# Single changes to a minibinder against NPC2

The target was NPC intracellular cholesterol transporter 2 (NPC2).

Target sequence: MLVRTAFIIAFVASAALAESVKYHDCGSTKGEIVYVDVSPCPKLPCDLIKGGNTSIAVKFTSKEVVNNATAVVHGILAGVPVPFPLNNPDGCKDSGLVCPLKASTTYSYTAVLPVKSVYPQLKLVVKWELKDEKKDSIFCFEVPVQIVKK

Starting binder sequence: LPLVRYIFEKFLGPAGRRAVERFLEENREDILAASDEEIANIMSLFFIYLFEIRAMQGGFSEEDKREFKRIIGTEESKRELVRFVKEFYAQ

Folding the sequences together gives this model.
């Protein structure tokens, strides 16, 4: 419902400030995650629909000044990271962020994860990092997902 | 393709090989359109998946599991996976 009534209503409803999904923090050394929203994901593991896109929104506080930010995504299966390339890995462009980020300041990051139609149907963990110019993680989260057919 | 052959012989078995070949047939058009890097990522993911299924049945030591993870993560295995796929489609 919230997703269908356009993103405006979904974001207004998100004023409830609760985390949208349960996640593991995998080393947010240069920041602190406030919440992670994965859409659609009514329950874990999140369904990643083949041939489609999954929307990600992260509210986080940056601990330090960040001049450049790069998003890096892996699918973790049996402890082995496999790259999940983004169409837009630039965290400073079309992401809800304008660099430089200020220290001790809270931001909202948005991105789209494409799910290729050729990916096998399986359960794995998505690891999402936003890295600064020094390759340190501003945030790092892991969320269980499963790749499914349309 | 010594690493891919070793993976099939030690870790995936004949059923695993059949599953890989079926996956390649079912996804021929998409995989043929993919870059070498994409092929390597997709095949690595599928090989890991198949081994996890087989390992849940038992018969693999922790050392075996570590060996599989090490091999599948190497650049050499990725190159062999790409070549395996291309040779499969060239038949």
């Amino acid at each position: 419902m919230l997703v269908r009534t356009a993103f405006i209503i979904a974001f207004v409803a998100s004023a409830a400030l609760a985390e949208s999904v349960k996640y593991h923090d995998c080393g947010s050394t240069k920041g602190e995650i406030v919440y992670v929203d994965v859409s659609p994901c009514p329950k874990l593991p999140c369904d990643l629909i083949k041939g489609g896109n999954t929307s990600i929104a992260v509210k986080f506080t940056s601990k330090e000044v960040v001049n450049n930010a790069t998003a890096v995504v892996h699918g973790i299966l049996a402890g082995v990271p496999v790259p999940f390339p983004l169409n837009n890995p630039d965290g400073c462009k079309d992401s809800g962020l304008v660099c430089p980020l200020k220290a001790s300041t809270t931001y909202s990051y948005t991105a789209v994860l494409p799910v290729k139609s050729v990916y096998p149907q399986l359960k794995l963990v998505v690891k999402w990092e936003l890295k600064d110019e020094k390759k340190d993680s501003i945030f790092c989260f892991e969320v269980p997902v499963q790749i499914v057919k349309k | 393709l010594p690493l891919v052959r070793y993976i099939f012989e030690k870790f995936l078995g004949p059923a695993g090989r059949r599953a890989v070949e079926r996956f390649l047939e079912e996804n021929r058009e998409d995989i043929l359109a993919a870059s070498d890097e994409e092929i390597a990522n997709i095949m690595s993911l599928f090989f890991i998946y198949l081994f996890e299924i087989r390992a849940m049945q038992g018969g693999f030591s922790e050392e075996d599991k570590r060996e599989f993870k090490r091999i599948i993560g190497t650049e050499e295995s990725k190159r062999e996976l790409v070549r395996f796929v291309k040779e499969f489609y060239a038949q």

All structures and effects on binding described here were computed predictions, not measurements.

## 1. N27F

The N27F mutant's predicted affinity for the target fell below that of the starting design, which remained the running best. Asn27, on binder helix 2, rested against target Val118, as did the phenylalanine. Binder Phe23 gained contact with that valine while binder Asp30 lost it, so the ring may have merely rearranged the local packing.

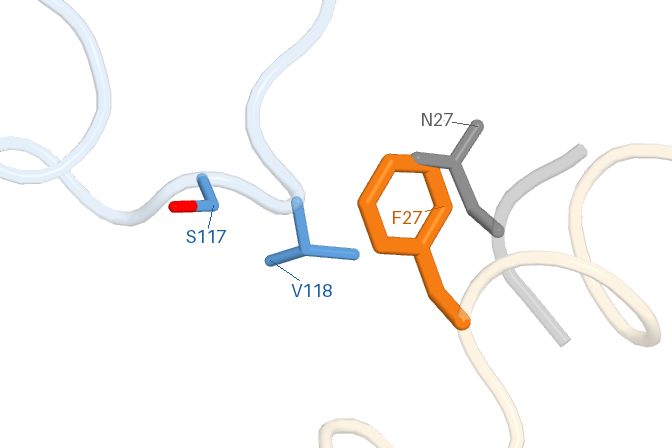
N27F beside target Ser117 and Val118, with the old side chain gray, the new one orange and target residues blue. Dashes in these pictures mark polar contacts in a single prediction; the text counts only contacts that most of the models share.

## 2. N27L

Modelling suggested that N27L hindered recognition of the target. Leucine also stayed against target Val118, while binder Ile72 lost contact with target Val80. With both hydrophobic replacements faring worse, the smaller, polar asparagine seemed better suited here, despite its nonpolar partner.

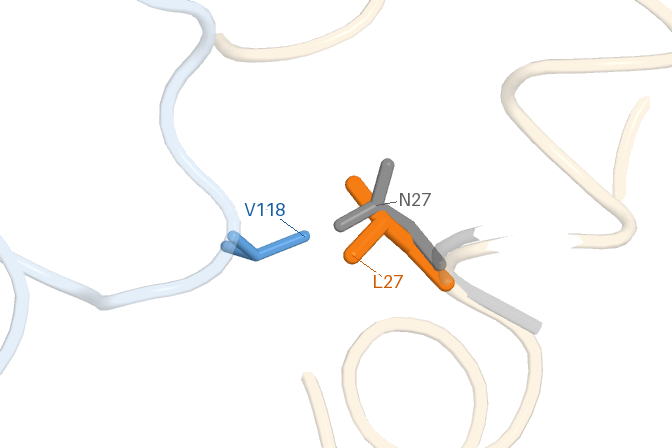
N27L beside target Val118.

## 3. I31V

I31V was predicted to leave binding about unchanged, and was not kept. Valine, one carbon shorter than isoleucine, preserved this helix 2 contact with target Val118. Binder Ile72 again parted from target Val80, so that loss alone probably did not explain the N27L result.

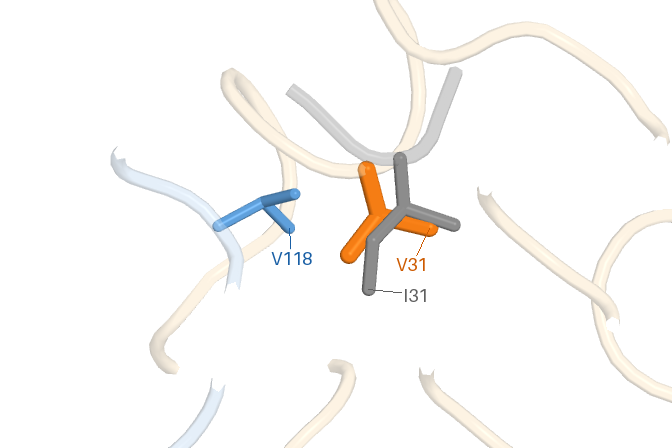
I31V next to target Val118.

## 4. L45F

Owing to L45F, the modelled complex weakened. Leu45, on binder helix 3, nestled among target Leu77, Val82 and Leu122. Phenylalanine kept the first two but exchanged Leu122 for target Gly75 and Leu124, while binder Ser44 met target Val82. The rigid ring reached more residues, yet may have fitted this hydrophobic patch less comfortably.

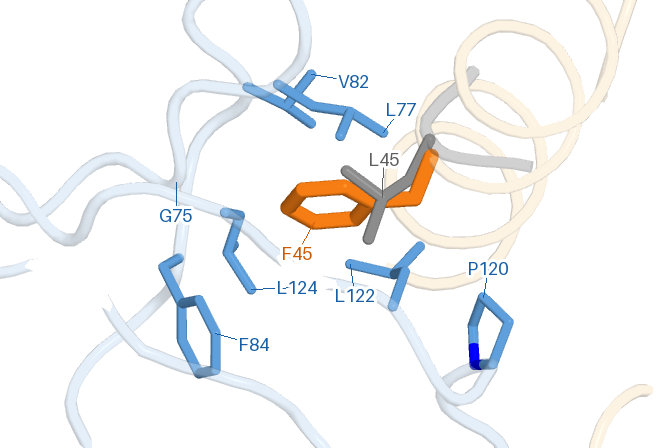
L45F among target Gly75, Leu77, Val82, Leu122 and Leu124.

## 5. K69L

With K69L, binding was expected to decrease relative to the running best. Lys69, on binder helix 4, lay against target Ala78 and Val80 and hydrogen-bonded to the Ala78 backbone. Leucine retained the packing, but its side chain cannot donate a hydrogen bond, which probably accounted for the decline.

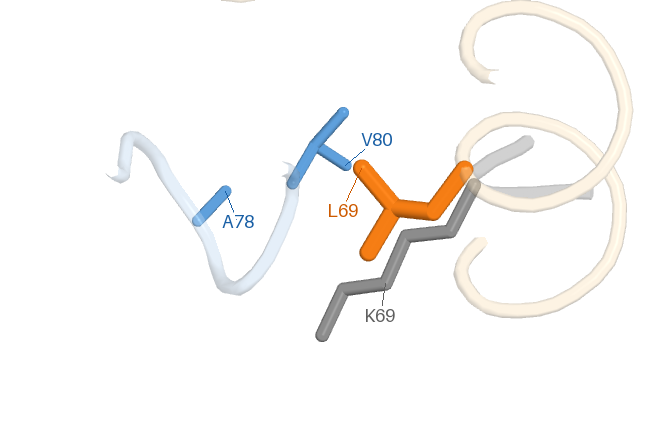
K69L with target Ala78 and Val80.

## 6. Y49P

Relative to the running best, Y49P seemed to leave predicted complex formation unaffected, and Tyr49 was retained. This position on binder helix 3 switched from target Leu122 to Leu77. Binder Phe23, Ser44 and Leu45 gained contacts with target Val118, Val82 and Tyr119, respectively, while binder Leu45 lost target Leu77 and binder Lys69 lost its packing against target Ala78. Proline usually strains a helix, but here gains may have offset losses.

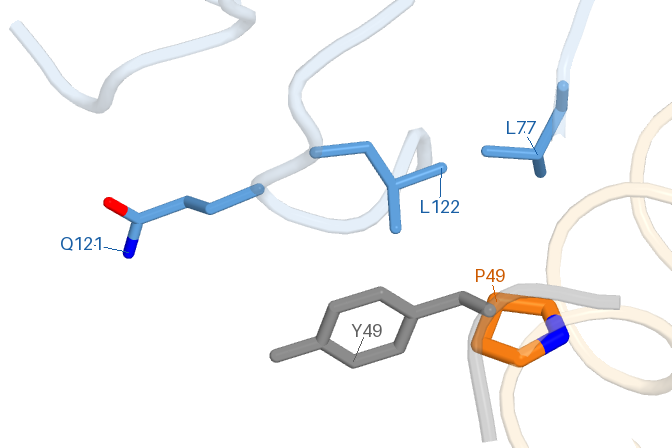
Y49P near target Leu77, Gln121 and Leu122.

## 7. I48V

The I48V mutant's computed affinity was roughly maintained, and the running best stood. From binder helix 3, valine still reached target Leu77 and Val80, although binder Lys69 no longer nestled against target Ala78. Isoleucine's extra carbon apparently contributed little.

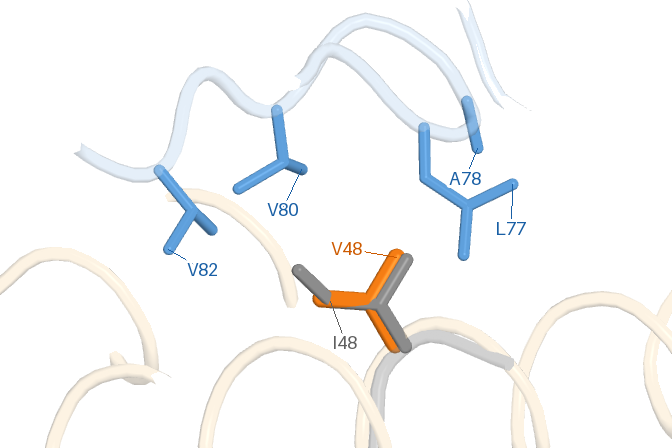
I48V with target Leu77, Ala78, Val80 and Val82.

## 8. F23S

The predictions suggested that F23S impaired recognition of the target. Phe23, on binder helix 2, had leaned on target Pro120, a favorable pairing of aromatic and proline rings. Serine made no lasting contact, and binder Leu45 and Ile72 lost target Leu77 and Val80, respectively. The phenylalanine may therefore have helped seat the wider interface.

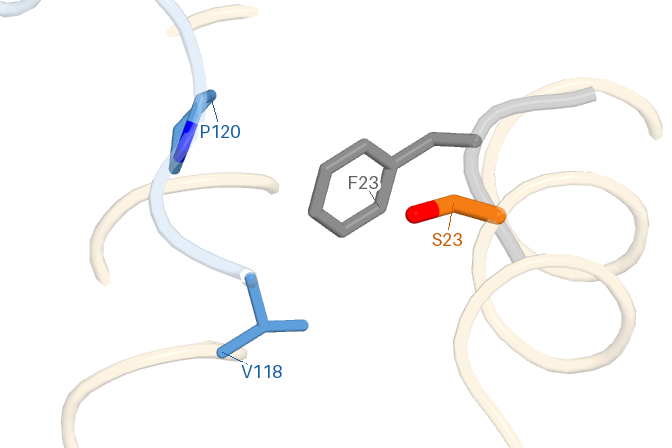
F23S near target Val118 and Pro120.

## 9. E52R

E52R was predicted to weaken binding. Glu52, on binder helix 3, sat against target Ala78, whereas arginine only grazed target Leu77, Ala78 and Lys123. Binder Leu45 also lost target Leu77. Looser packing and a positive charge near the target lysine could both have contributed.

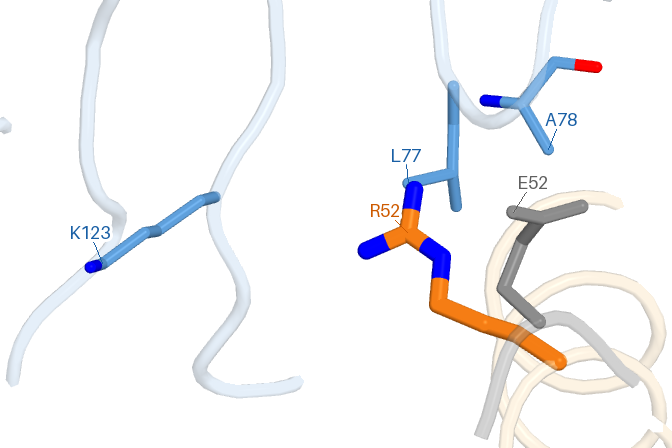
E52R near target Leu77, Ala78 and Lys123.

## 10. L45D

With L45D, the predicted complex weakened greatly. Binder Leu45 had occupied the patch formed by target Leu77, Val82 and Leu122, and with aspartate the binder could not be placed reliably at all. The likely cause was the cost of stripping water from a charged group to bury it among hydrocarbons.

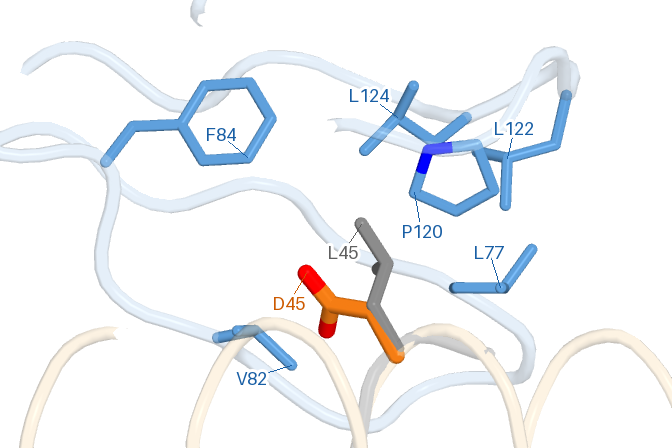
L45D laid onto the earlier design's pose, with target Leu77, Val82, Leu122 and Leu124.

## 11. L45P

For L45P, binding was expected to fall below that of the running best. The binder adopted a different pose, with Pro45 touching target Tyr119 in place of Leu77, Val82 and Leu122. Proline's short reach and missing backbone NH may have disturbed both the packing and helix 3. Leucine stayed, having outranked an aromatic, an acidic and a helix-breaking replacement.

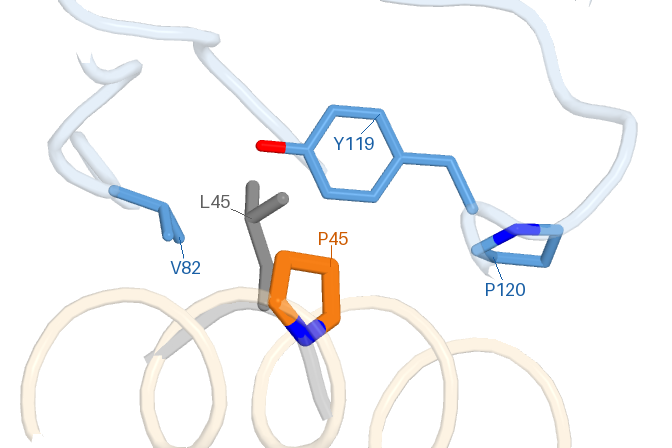
L45P with the old binder laid onto the new pose, beside target Val82, Tyr119 and Pro120.

## 12. K78R

Relative to the running best, K78R seemed to favor complex formation in the predictions, and it was carried forward. Lys78, on binder helix 5, had no consistent target partner, while arginine just brushed target Pro83. Arginine keeps the positive charge and offers a broader, flatter tip, but so faint a contact did not fully explain the gain.

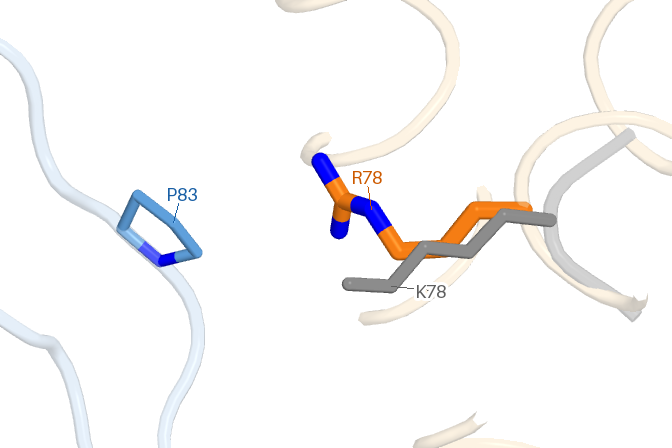
K78R near target Pro83.

## 13. N41D

The N41D mutant's predicted affinity decreased compared with the running best, now carrying K78R. There, Asn41 on binder helix 3 touched target Val82 and Pro83 and hydrogen-bonded to the Pro83 backbone. With aspartate the binder sat differently, and this position met target Leu122. A charged aspartate cannot donate a hydrogen bond to a backbone carbonyl, which may have unsettled the original pose.

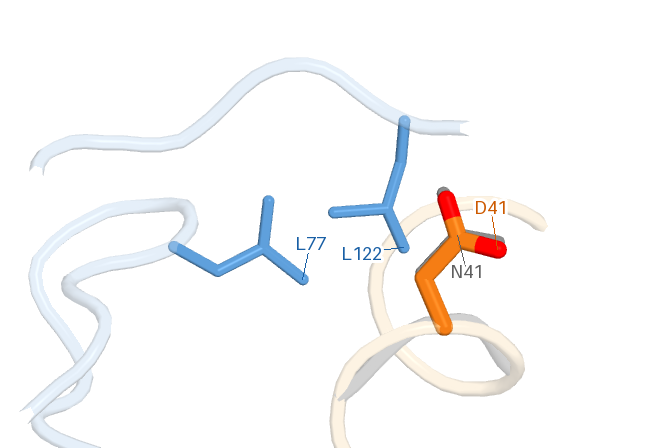
N41D with the old binder laid onto the new pose, beside target Leu77 and Leu122.

## 14. I31L

Modelling suggested that I31L enhanced recognition of the target, and it joined K78R in the running best. Leucine contacted target Val118, just as isoleucine and valine had, so no new partner explained the gain. Unlike those two, leucine does not branch at the beta carbon, which may have suited helix 2 or the local fit better.

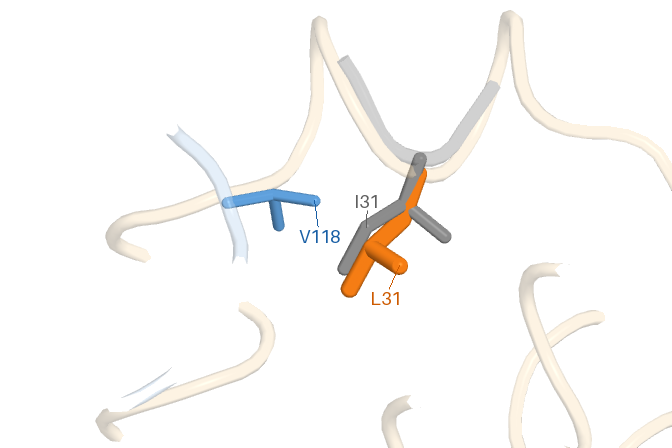
I31L beside target Val118.

## 15. I42R

I42R was predicted to weaken binding severely. Ile42, on binder helix 3, had fitted against target Val118 and Tyr119, and the mutant gave no dependable arrangement of the complex. A long, charged side chain was probably hard to accommodate against this largely nonpolar stretch of loop.

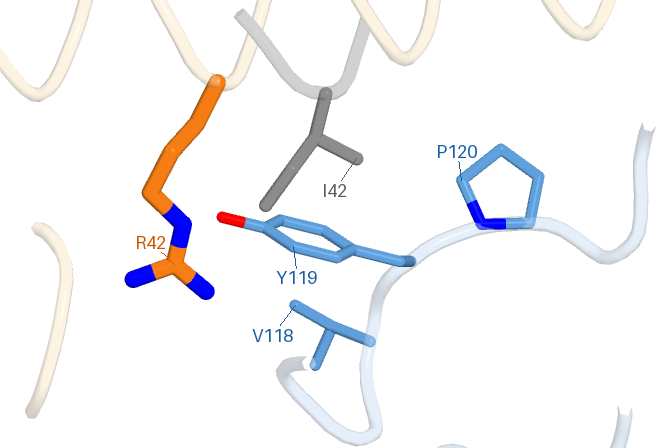
I42R with target Val118, Tyr119 and Pro120.

## 16. N41D

When N41D was tried on the I31L/K78R running best, the modelled complex weakened sharply. Binder Asp41 still touched target Pro83, but lost asparagine's backbone hydrogen bond and its contact with target Val82. Binder Glu38 gained packing against target Lys116, while binder Lys69 and Ile72 lost theirs against target Ala78 and Val80, respectively. Both aspartate mutants suggested that negative charge was poorly tolerated here.

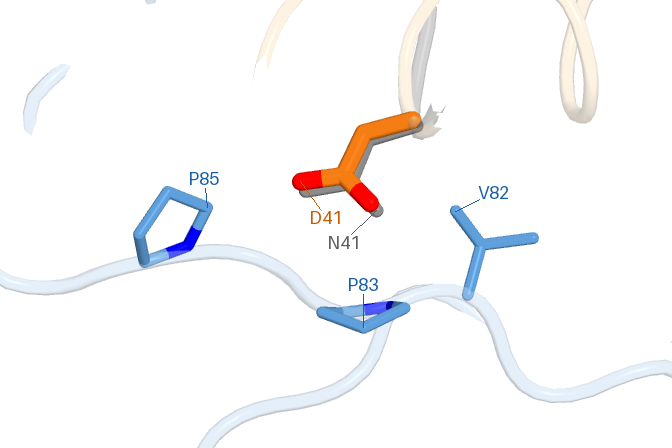
N41D near target Val82, Pro83 and Pro85.

## 17. N41F

With N41F, binding was expected to increase greatly over the running best, and the change was kept. Phenylalanine gave up asparagine's contacts with target Val82 and Pro83, including the hydrogen bond, and settled against target Phe84, Pro85 and Tyr119. Binder Glu37, Glu38 and Leu45 also gained packing against target Pro85, Lys116 and Leu124, respectively. Placing an aromatic ring among the target's own rings probably more than repaid the lost bond.

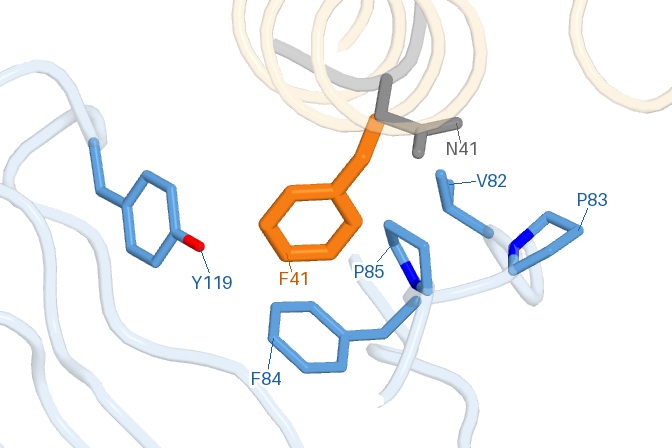
N41F among target Val82, Pro83, Phe84, Pro85 and Tyr119.

## The final design

The overall best was I31L/N41F/K78R, which had a confidently modelled interface and was predicted to bind far better than the start.

Final binder sequence: LPLVRYIFEKFLGPAGRRAVERFLEENREDLLAASDEEIAFIMSLFFIYLFEIRAMQGGFSEEDKREFKRIIGTEESRRELVRFVKEFYAQ

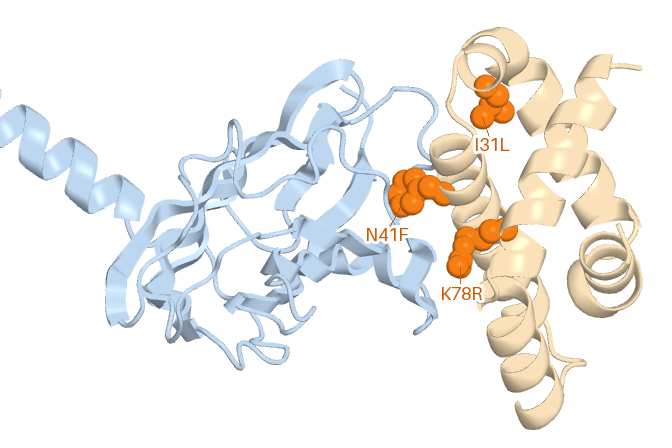
The final complex, with the target pale blue, the binder pale orange and the I31L/N41F/K78R side chains as orange spheres.

## What this target wants

The predictions favored a hydrophobic face on binder helix 3. At its center were an aromatic ring at position 41 against target Phe84, Pro85 and Tyr119, isoleucine at 42 against target Val118 to Pro120, and leucine at 45 among target Leu77, Val82, Leu122 and Leu124. Binder positions 48 and 49 each tolerated the one replacement tried.

Around that face, the predictions favored binder Leu31 and polar Asn27 beside target Val118, binder Glu52 and hydrogen-bonding Lys69 at target Ala78, and binder Arg78 near target Pro83. Binder Phe23 was preferred to serine, although it was not among the final contacts.

They most strongly disfavored charge in the center of the binder's face: aspartate at 41 or 45, and arginine at 42. Phenylalanine or proline at 45, large hydrophobic residues at 27, arginine at 52 and leucine at 69 were also disfavored. Added hydrophobic bulk seemed to help only where the target offered a matching surface.